Designing a nanobody against a heavy-metal-associated domain

The target is a heavy-metal-associated domain-containing protein from a Spirochaetales bacterium: MAKVRSFYYLVDRLDCNIAADIRSALDTISGIESINMRLTENIIEVHSLRDVEEQLTIACIVAGTTLRTKVKKRDISV

The starting nanobody, numbered sequentially along its chain, is: EVQLVESGGGVVQPGGSLRLSCVASRIIYSLSLVAWYRQTPGNQRDWLATITIDGKSAYADSVKGRFTVSRDNAKNTVYLQMNSLRPEDTALYYCRDFSNDYWGQGTLVTVSS

Predicted starting complex, target first:
Amino acid sequence: MAKVRSFYYLVDRLDCNIAADIRSALDTISGIESINMRLTENIIEVHSLRDVEEQLTIACIVAGTTLRTKVKKRDISV
Amino acid sequence: EVQLVESGGGVVQPGGSLRLSCVASRIIYSLSLVAWYRQTPGNQRDWLATITIDGKSAYADSVKGRFTVSRDNAKNTVYLQMNSLRPEDTALYYCRDFSNDYWGQGTLVTVSS
């Protein structure tokens, strides 16, 4: 049974151009249901069957930013 | 089942150049987000360069300015052009496609006089 889960990643800098580049880099990766770019928080929220931290790390480098760390939902937005 | 196939490795003198190629074993598998790595004996694989479907690329500092990753989507092929090669570039070179996390078997590059 495959259940989609939410994963949250903090990045150094996230604007709409960087977000578009990251979406393009991840477009063909199997198991990703959706990606929510929280620009003001520098958070990338991924709904996927598995953790894509490694793939996202590379996507961030290509887009000109840096993946800092995976975070939990409770650690973002007050 | 899909495997990636690297080619173009060989023996070259310091300062020389080589061009590596990466293709999929199945014609129906389109390469997507592709990265190049290398590995020397006794060490972990080091990331070198990445190219996206739309041709954006990024490089590790150790190879920036000497290596160029590129792709030809009509041939479903990704390349690594390696210039100004040094003895420390001697390694087994791998390509990796992140769509389904496929790897190649590697192609050996030896830089020696």

Nothing here was tested at the bench; all structures and effects on binding are predictions.

Variant 1. The changes are S32V in the binder's CDR1 loop and K56R in CDR2. Neither old residue has known partners, because the starting design cannot be placed reliably on the target. Where these changes are made, predicted affinity slips. The variant's position is just as uncertain, so no contacts explain the decline. The starting sequence remains the working design.

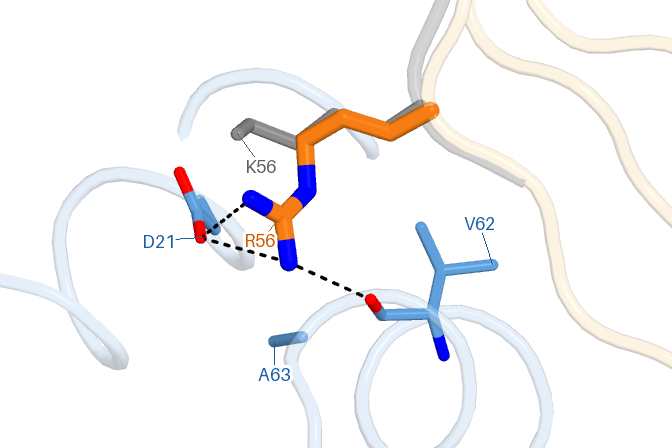
K56R near target D21, V62 and A63, with the old side chain gray, the new one orange and target residues blue. Dashes in these pictures mark polar contacts in a single prediction; the text follows the consensus of the predictions, so the two can differ.

Variant 2. L33K puts a charge in place of a leucine in CDR1, and T52S removes a methyl group in CDR2. Again, the old residues have no established contacts. Predicted engagement of the target wanes. No dependable binding arrangement emerges to suggest why, and both changes are dropped.

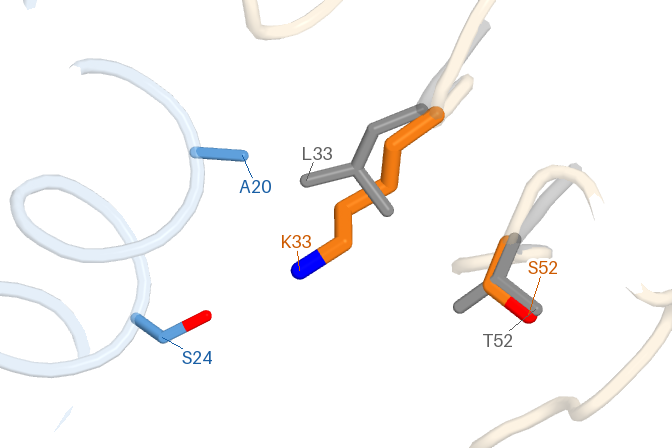
L33K and T52S near target A20 and S24, with the old binder laid onto the new pose.

Variant 3. L33F brings an aromatic ring to CDR1, and D54N makes a CDR2 acid neutral; neither old residue has a defined partner. For this pair, predicted binding improves greatly. The binder now settles into a definite position, with F33 against target A25, I29, I58 and A59 and N54 hydrogen-bonded to target S24. The broad ring probably suits this hydrophobic patch, while the amide may be more welcome than an acid near target D21 and D27. Both changes enter the working design.

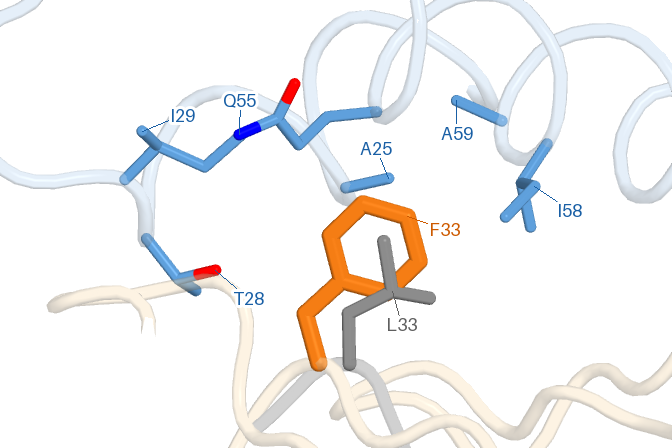
L33F with target A25, T28, I29, Q55, I58 and A59.

Variant 4. T52L and I53R alter neighbors in CDR2, where T52 rests on target V62 and I53 on target T28. Placed in the working design, they shift predicted binding favorably. L52 reaches target A25 as well as V62, whereas R53 finds no lasting partner. Binder S99 now lies against target T28 and hydrogen-bonds to it, although binder N54 loses its bond to target S24. Leucine may cover the nonpolar surface better than threonine, but the two effects cannot be separated. Both changes are kept.

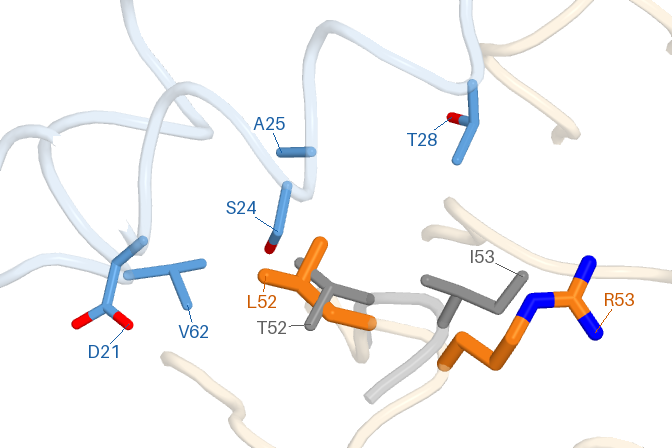
T52L and I53R with target D21, S24, A25, T28 and V62.

Variant 5. F33D and S99D introduce acids into CDR1 and CDR3. Binder F33 contacts target A25, I29, Q55, I58 and A59. Binder S99 sits against target T28, hydrogen-bonding to it and to the backbone of target S30. The variant's predicted affinity is far lower than the working design's, and it can no longer be placed reliably. Burying a charge in a hydrophobic patch is probably costly, and aspartate may also disrupt the serine's close-fitting bonds. Neither change is kept.

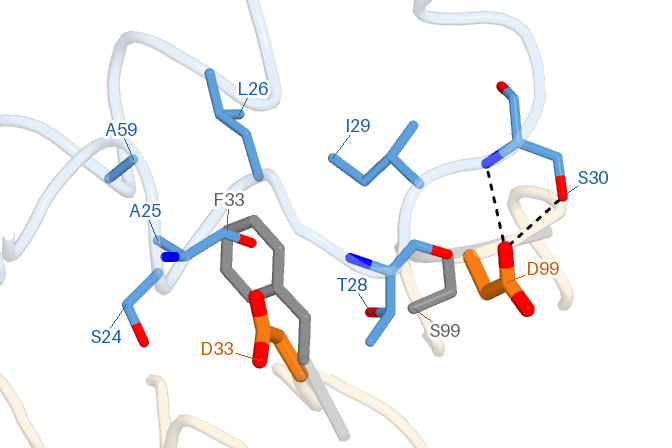
F33D and S99D with target S24, A25, L26, T28, I29, S30 and A59.

Variant 6. The binder receives S30R in CDR1 and A58G in CDR2. Its S30 makes no consistent contact, while its A58 lies against target I61 and V62. With these changes installed, it is predicted to be a superior binder. Yet R30 also has no partner, G58 only grazes target V62, and binder S99 loses its close fit against target T28. The contacts do not explain the gain. Both changes are carried forward.

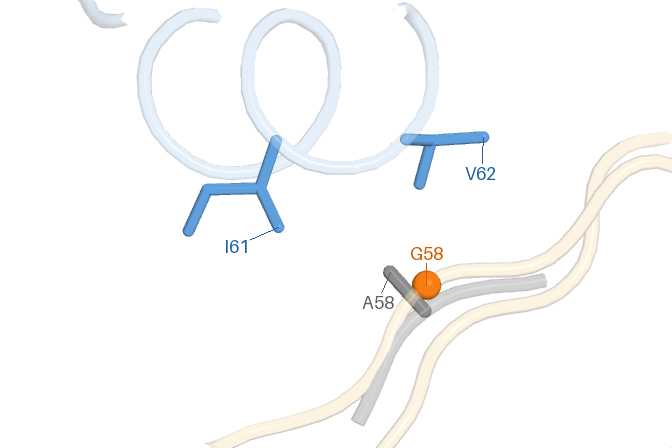
A58G with target I61 and V62.

Variant 7. The changes are S57I in CDR2 and F98Q in CDR3. Binder S57 only brushes target V62, while F98 rests against target Q55 and I58. Where these are made, predicted affinity falls. I57 adds no real contact, and Q98 keeps target Q55 but lets go of I58. Binder F33 loses target A59, though binder S99 and N100 gain hydrogen bonds to target S30. Polar glutamine is probably a poor cover for the target's isoleucine. The working design stands.

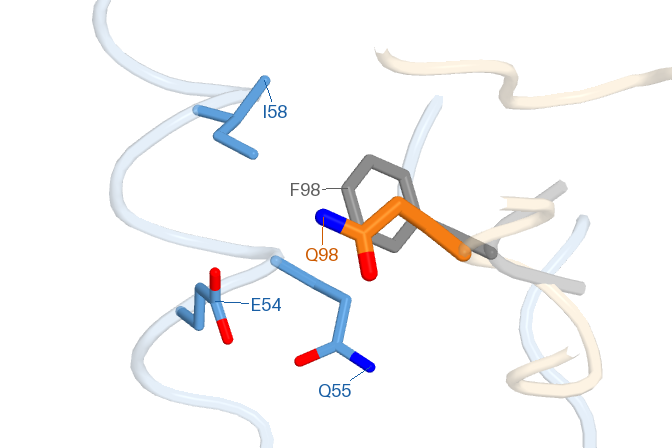
F98Q with target E54, Q55 and I58.

Variant 8. F33L restores the original CDR1 leucine, and S57A removes a CDR2 hydroxyl. Binder F33 spans target A25, I29, Q55, I58 and A59, while S57 skims target V62. Predicted engagement of the target wanes sharply. L33 retains only target A25, and A57 is as peripheral as the serine was. The lost ring is the likelier cause, suggesting that this patch needs breadth as well as hydrophobicity. Both changes are discarded.

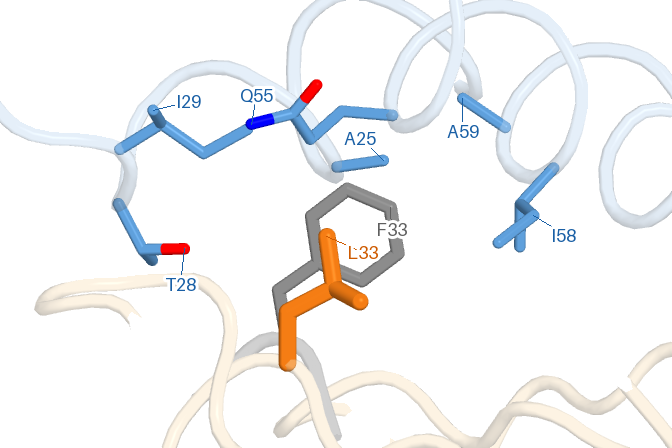
F33L with target A25, T28, I29, Q55, I58 and A59.

Variant 9. Y59P replaces a CDR2 tyrosine that lightly touches target I61, and F98L replaces the CDR3 ring lying on target Q55 and I58. On these changes, predicted binding improves. P59 has no regular partner, while L98 preserves the ring's contacts. Binder R53 now forms a salt bridge with target D27 and rests on T28, and binder L52 reaches target D21. Meanwhile, binder S32 leaves target T28, and binder F33 leaves target I58 and A59. The binder seems to reseat itself, perhaps profiting from the new charge pair. Both changes join the working design.

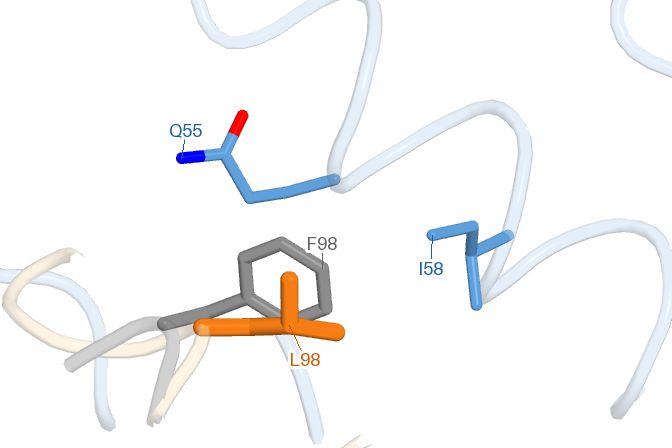
F98L with target Q55 and I58.

Variant 10. The changes are F33T in CDR1 and N100S in CDR3. Binder F33 now contacts target A25, I29 and Q55, and N100 hydrogen-bonds to target S30. Placed in the working design, the pair shifts predicted binding very unfavorably, leaving no trustworthy arrangement of the complex. Threonine is probably too small and polar to replace the ring, and the shorter serine may miss the hydrogen bond. Neither is retained.

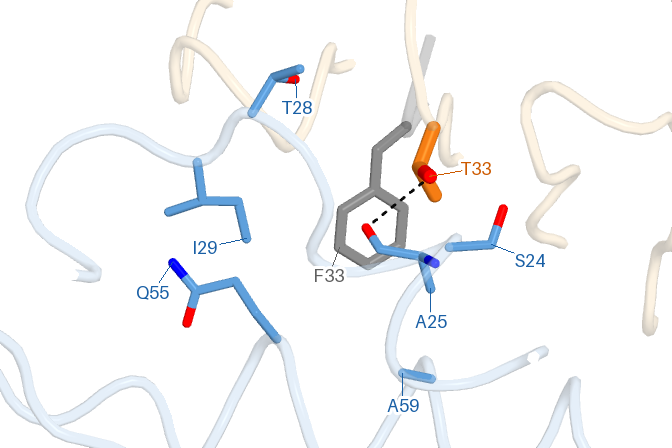
F33T with target S24, A25, T28, I29, Q55 and A59.

Variant 11. T50Y and R96Y put tyrosines into CDR2 and CDR3. Binder T50 sits against target I58 and V62, and R96 makes a salt bridge with target E54. Compared with the working design, the variant has much lower predicted affinity. Y50 keeps the threonine's partners, but Y96 only brushes target E54 and Q55. New contacts appear, including binder Y37 with target E54, while binder L52 loses target D21 and V62. The missing salt bridge and crowding by Y50 are both plausible causes. The changes are set aside.

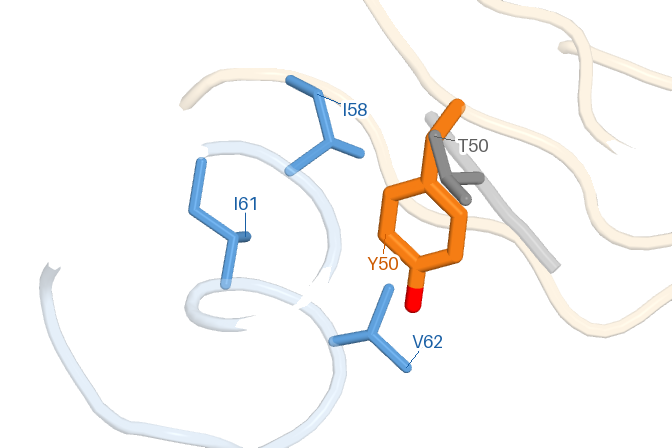
T50Y with target I58, I61 and V62.

Variant 12. S32R and L98R put arginines into CDR1 and CDR3. Binder S32 grazes target T28, and L98 lies against target Q55 and I58. With these installed, the nanobody is predicted to be an inferior binder. R32 does settle on target T28, and R98 forms a salt bridge with target E54 and a hydrogen bond to Q55. However, position 98 loses target I58, and binder N54 loses its backbone bond to target S24. As with glutamine at 98, polar contacts may not repay the lost hydrophobic one. The working design is unchanged.

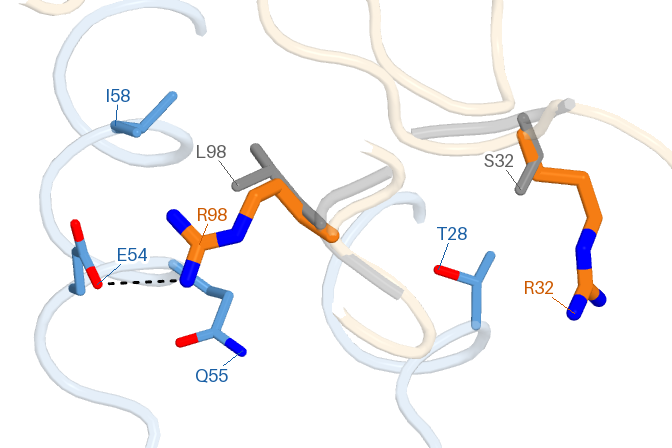
L98R and S32R with target T28, E54, Q55 and I58.

Variant 13. L52T and G58Y both fall in CDR2, where L52 contacts target D21 and V62 and G58 just reaches target V62. Where these changes are made, predicted affinity drops steeply. T52 only skims target A25 and V62, while Y58 lies against target I61 and V62. Binder S32 gains a hydrogen bond to target T28, but binder N54 loses its bonds to target D21 and S24. A smaller residue at 52 and a bulky one at 58 may together unseat the loop. Neither is adopted.

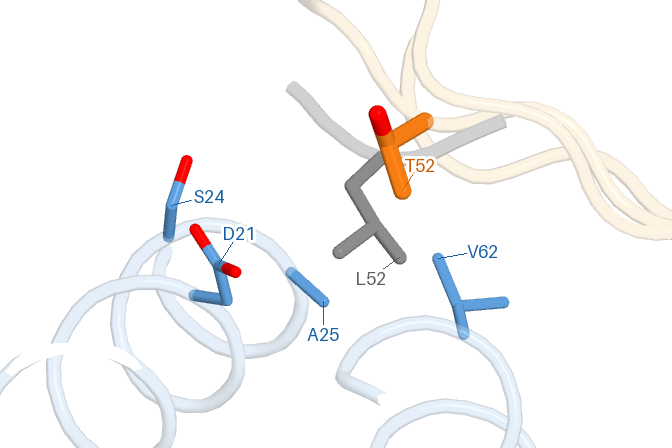
L52T with target D21, S24, A25 and V62.

Variant 14. F33T in CDR1 is paired with N54H in CDR2. Binder F33 covers target A25, I29 and Q55, while N54 hydrogen-bonds to target D21 and S24 and nestles against the latter. Predicted engagement of the target weakens greatly, and the binder has no reliable position. The same happens in variant 10, which points to the shared F33T and leaves the histidine's own effect unknown. Both changes are dropped.

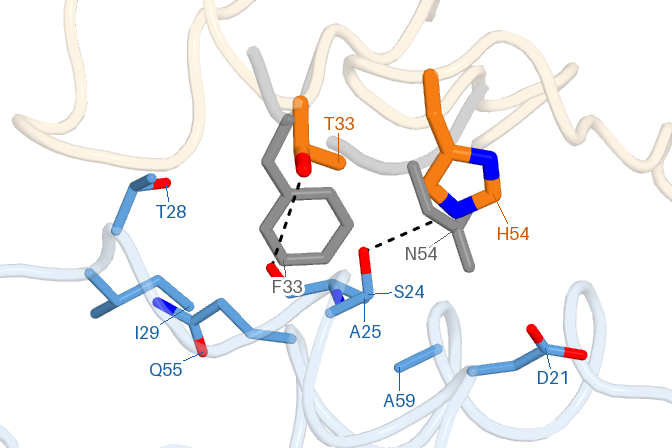
F33T and N54H with target D21, S24, A25, T28, I29, Q55 and A59.

Variant 15. S99Q and N100H enlarge adjacent CDR3 residues. Binder S99 touches and hydrogen-bonds to target T28 and makes backbone bonds with target S30 and R50; N100 also bonds to target S30. With this pair, predicted binding suffers badly. Q99 still touches target T28 and H100 touches target S30, but their hydrogen bonds are gone. Larger side chains probably prevent the close alignment those bonds need. The working design stays as it is.

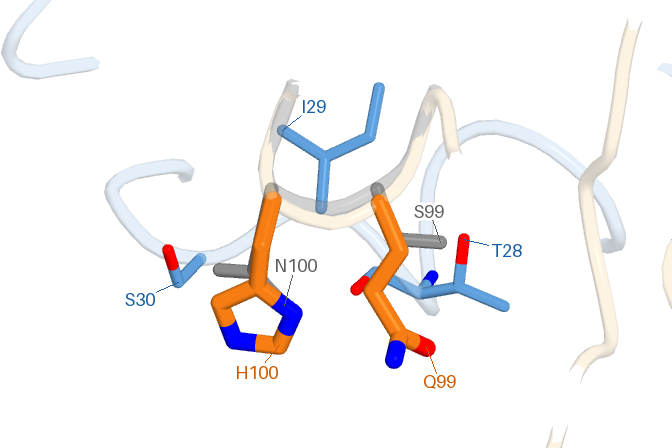
S99Q and N100H with target T28, I29 and S30.

Variant 16. R53L in CDR2 and R96H in CDR3 each replace an arginine. Binder R53 forms a salt bridge with target D27 and rests on T28, while R96 pairs with target E54. Placed in the working design, the changes shift predicted binding unfavorably. L53 only grazes target S24 and T28, and H96 has no stable partner, though binder S32 gains contact with target T28. Losing the salt bridges is the likely cost, since leucine is uncharged and histidine is short and mostly neutral. Neither change is kept.

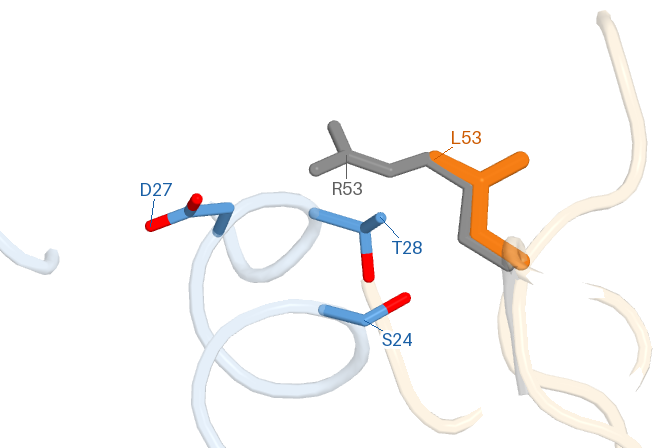
R53L with target S24, D27 and T28.

The best design overall is variant 9, carrying S30R, L33F, T52L, I53R, D54N, A58G, Y59P and F98L. It is predicted to bind far better than the start, with a confidently modelled interface. Its sequence is: EVQLVESGGGVVQPGGSLRLSCVASRIIYRLSFVAWYRQTPGNQRDWLATILRNGKSGPADSVKGRFTVSRDNAKNTVYLQMNSLRPEDTALYYCRDLSNDYWGQGTLVTVSS

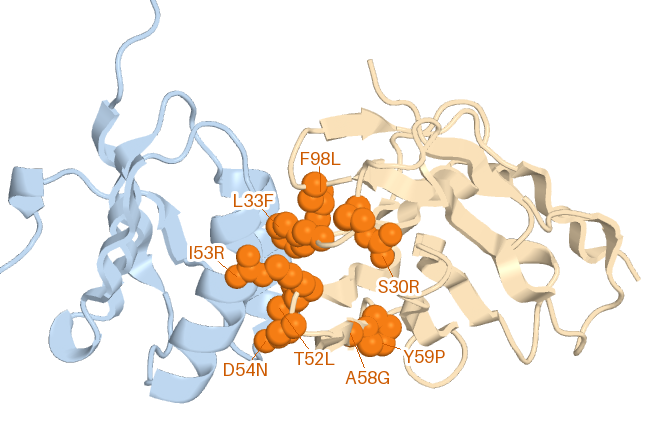
The whole final complex, with the target pale blue, the binder pale orange and side chains that differ from the start as orange spheres.

For this target, the predictions favor hydrophobic cover of its helices, bordered by matched charges and hydrogen bonds. The clearest preference is for phenylalanine at binder position 33, over target A25, I29 and Q55. Leucines suit binder positions 52 and 98, reaching target V62 and I58 respectively. Binder T50 and framework W47 complete the cover of target I58, I61 and V62.

Around that core, the predictions favor positive side chains facing the target's acids: binder R53 with D27, R96 with E54 and K56 with D21. Compact polar residues supply the hydrogen bonds, binder N54 to target D21 and S24, and binder S99 and N100 to the target's T28 to S30 stretch.

Because the changes come in pairs, individual preferences remain inferences. Still, the predictions argue against smaller or charged residues at binder position 33, polar ones at 98, added bulk at 50, 58, 99 and 100, and removal of the arginines that pair with the target's acids.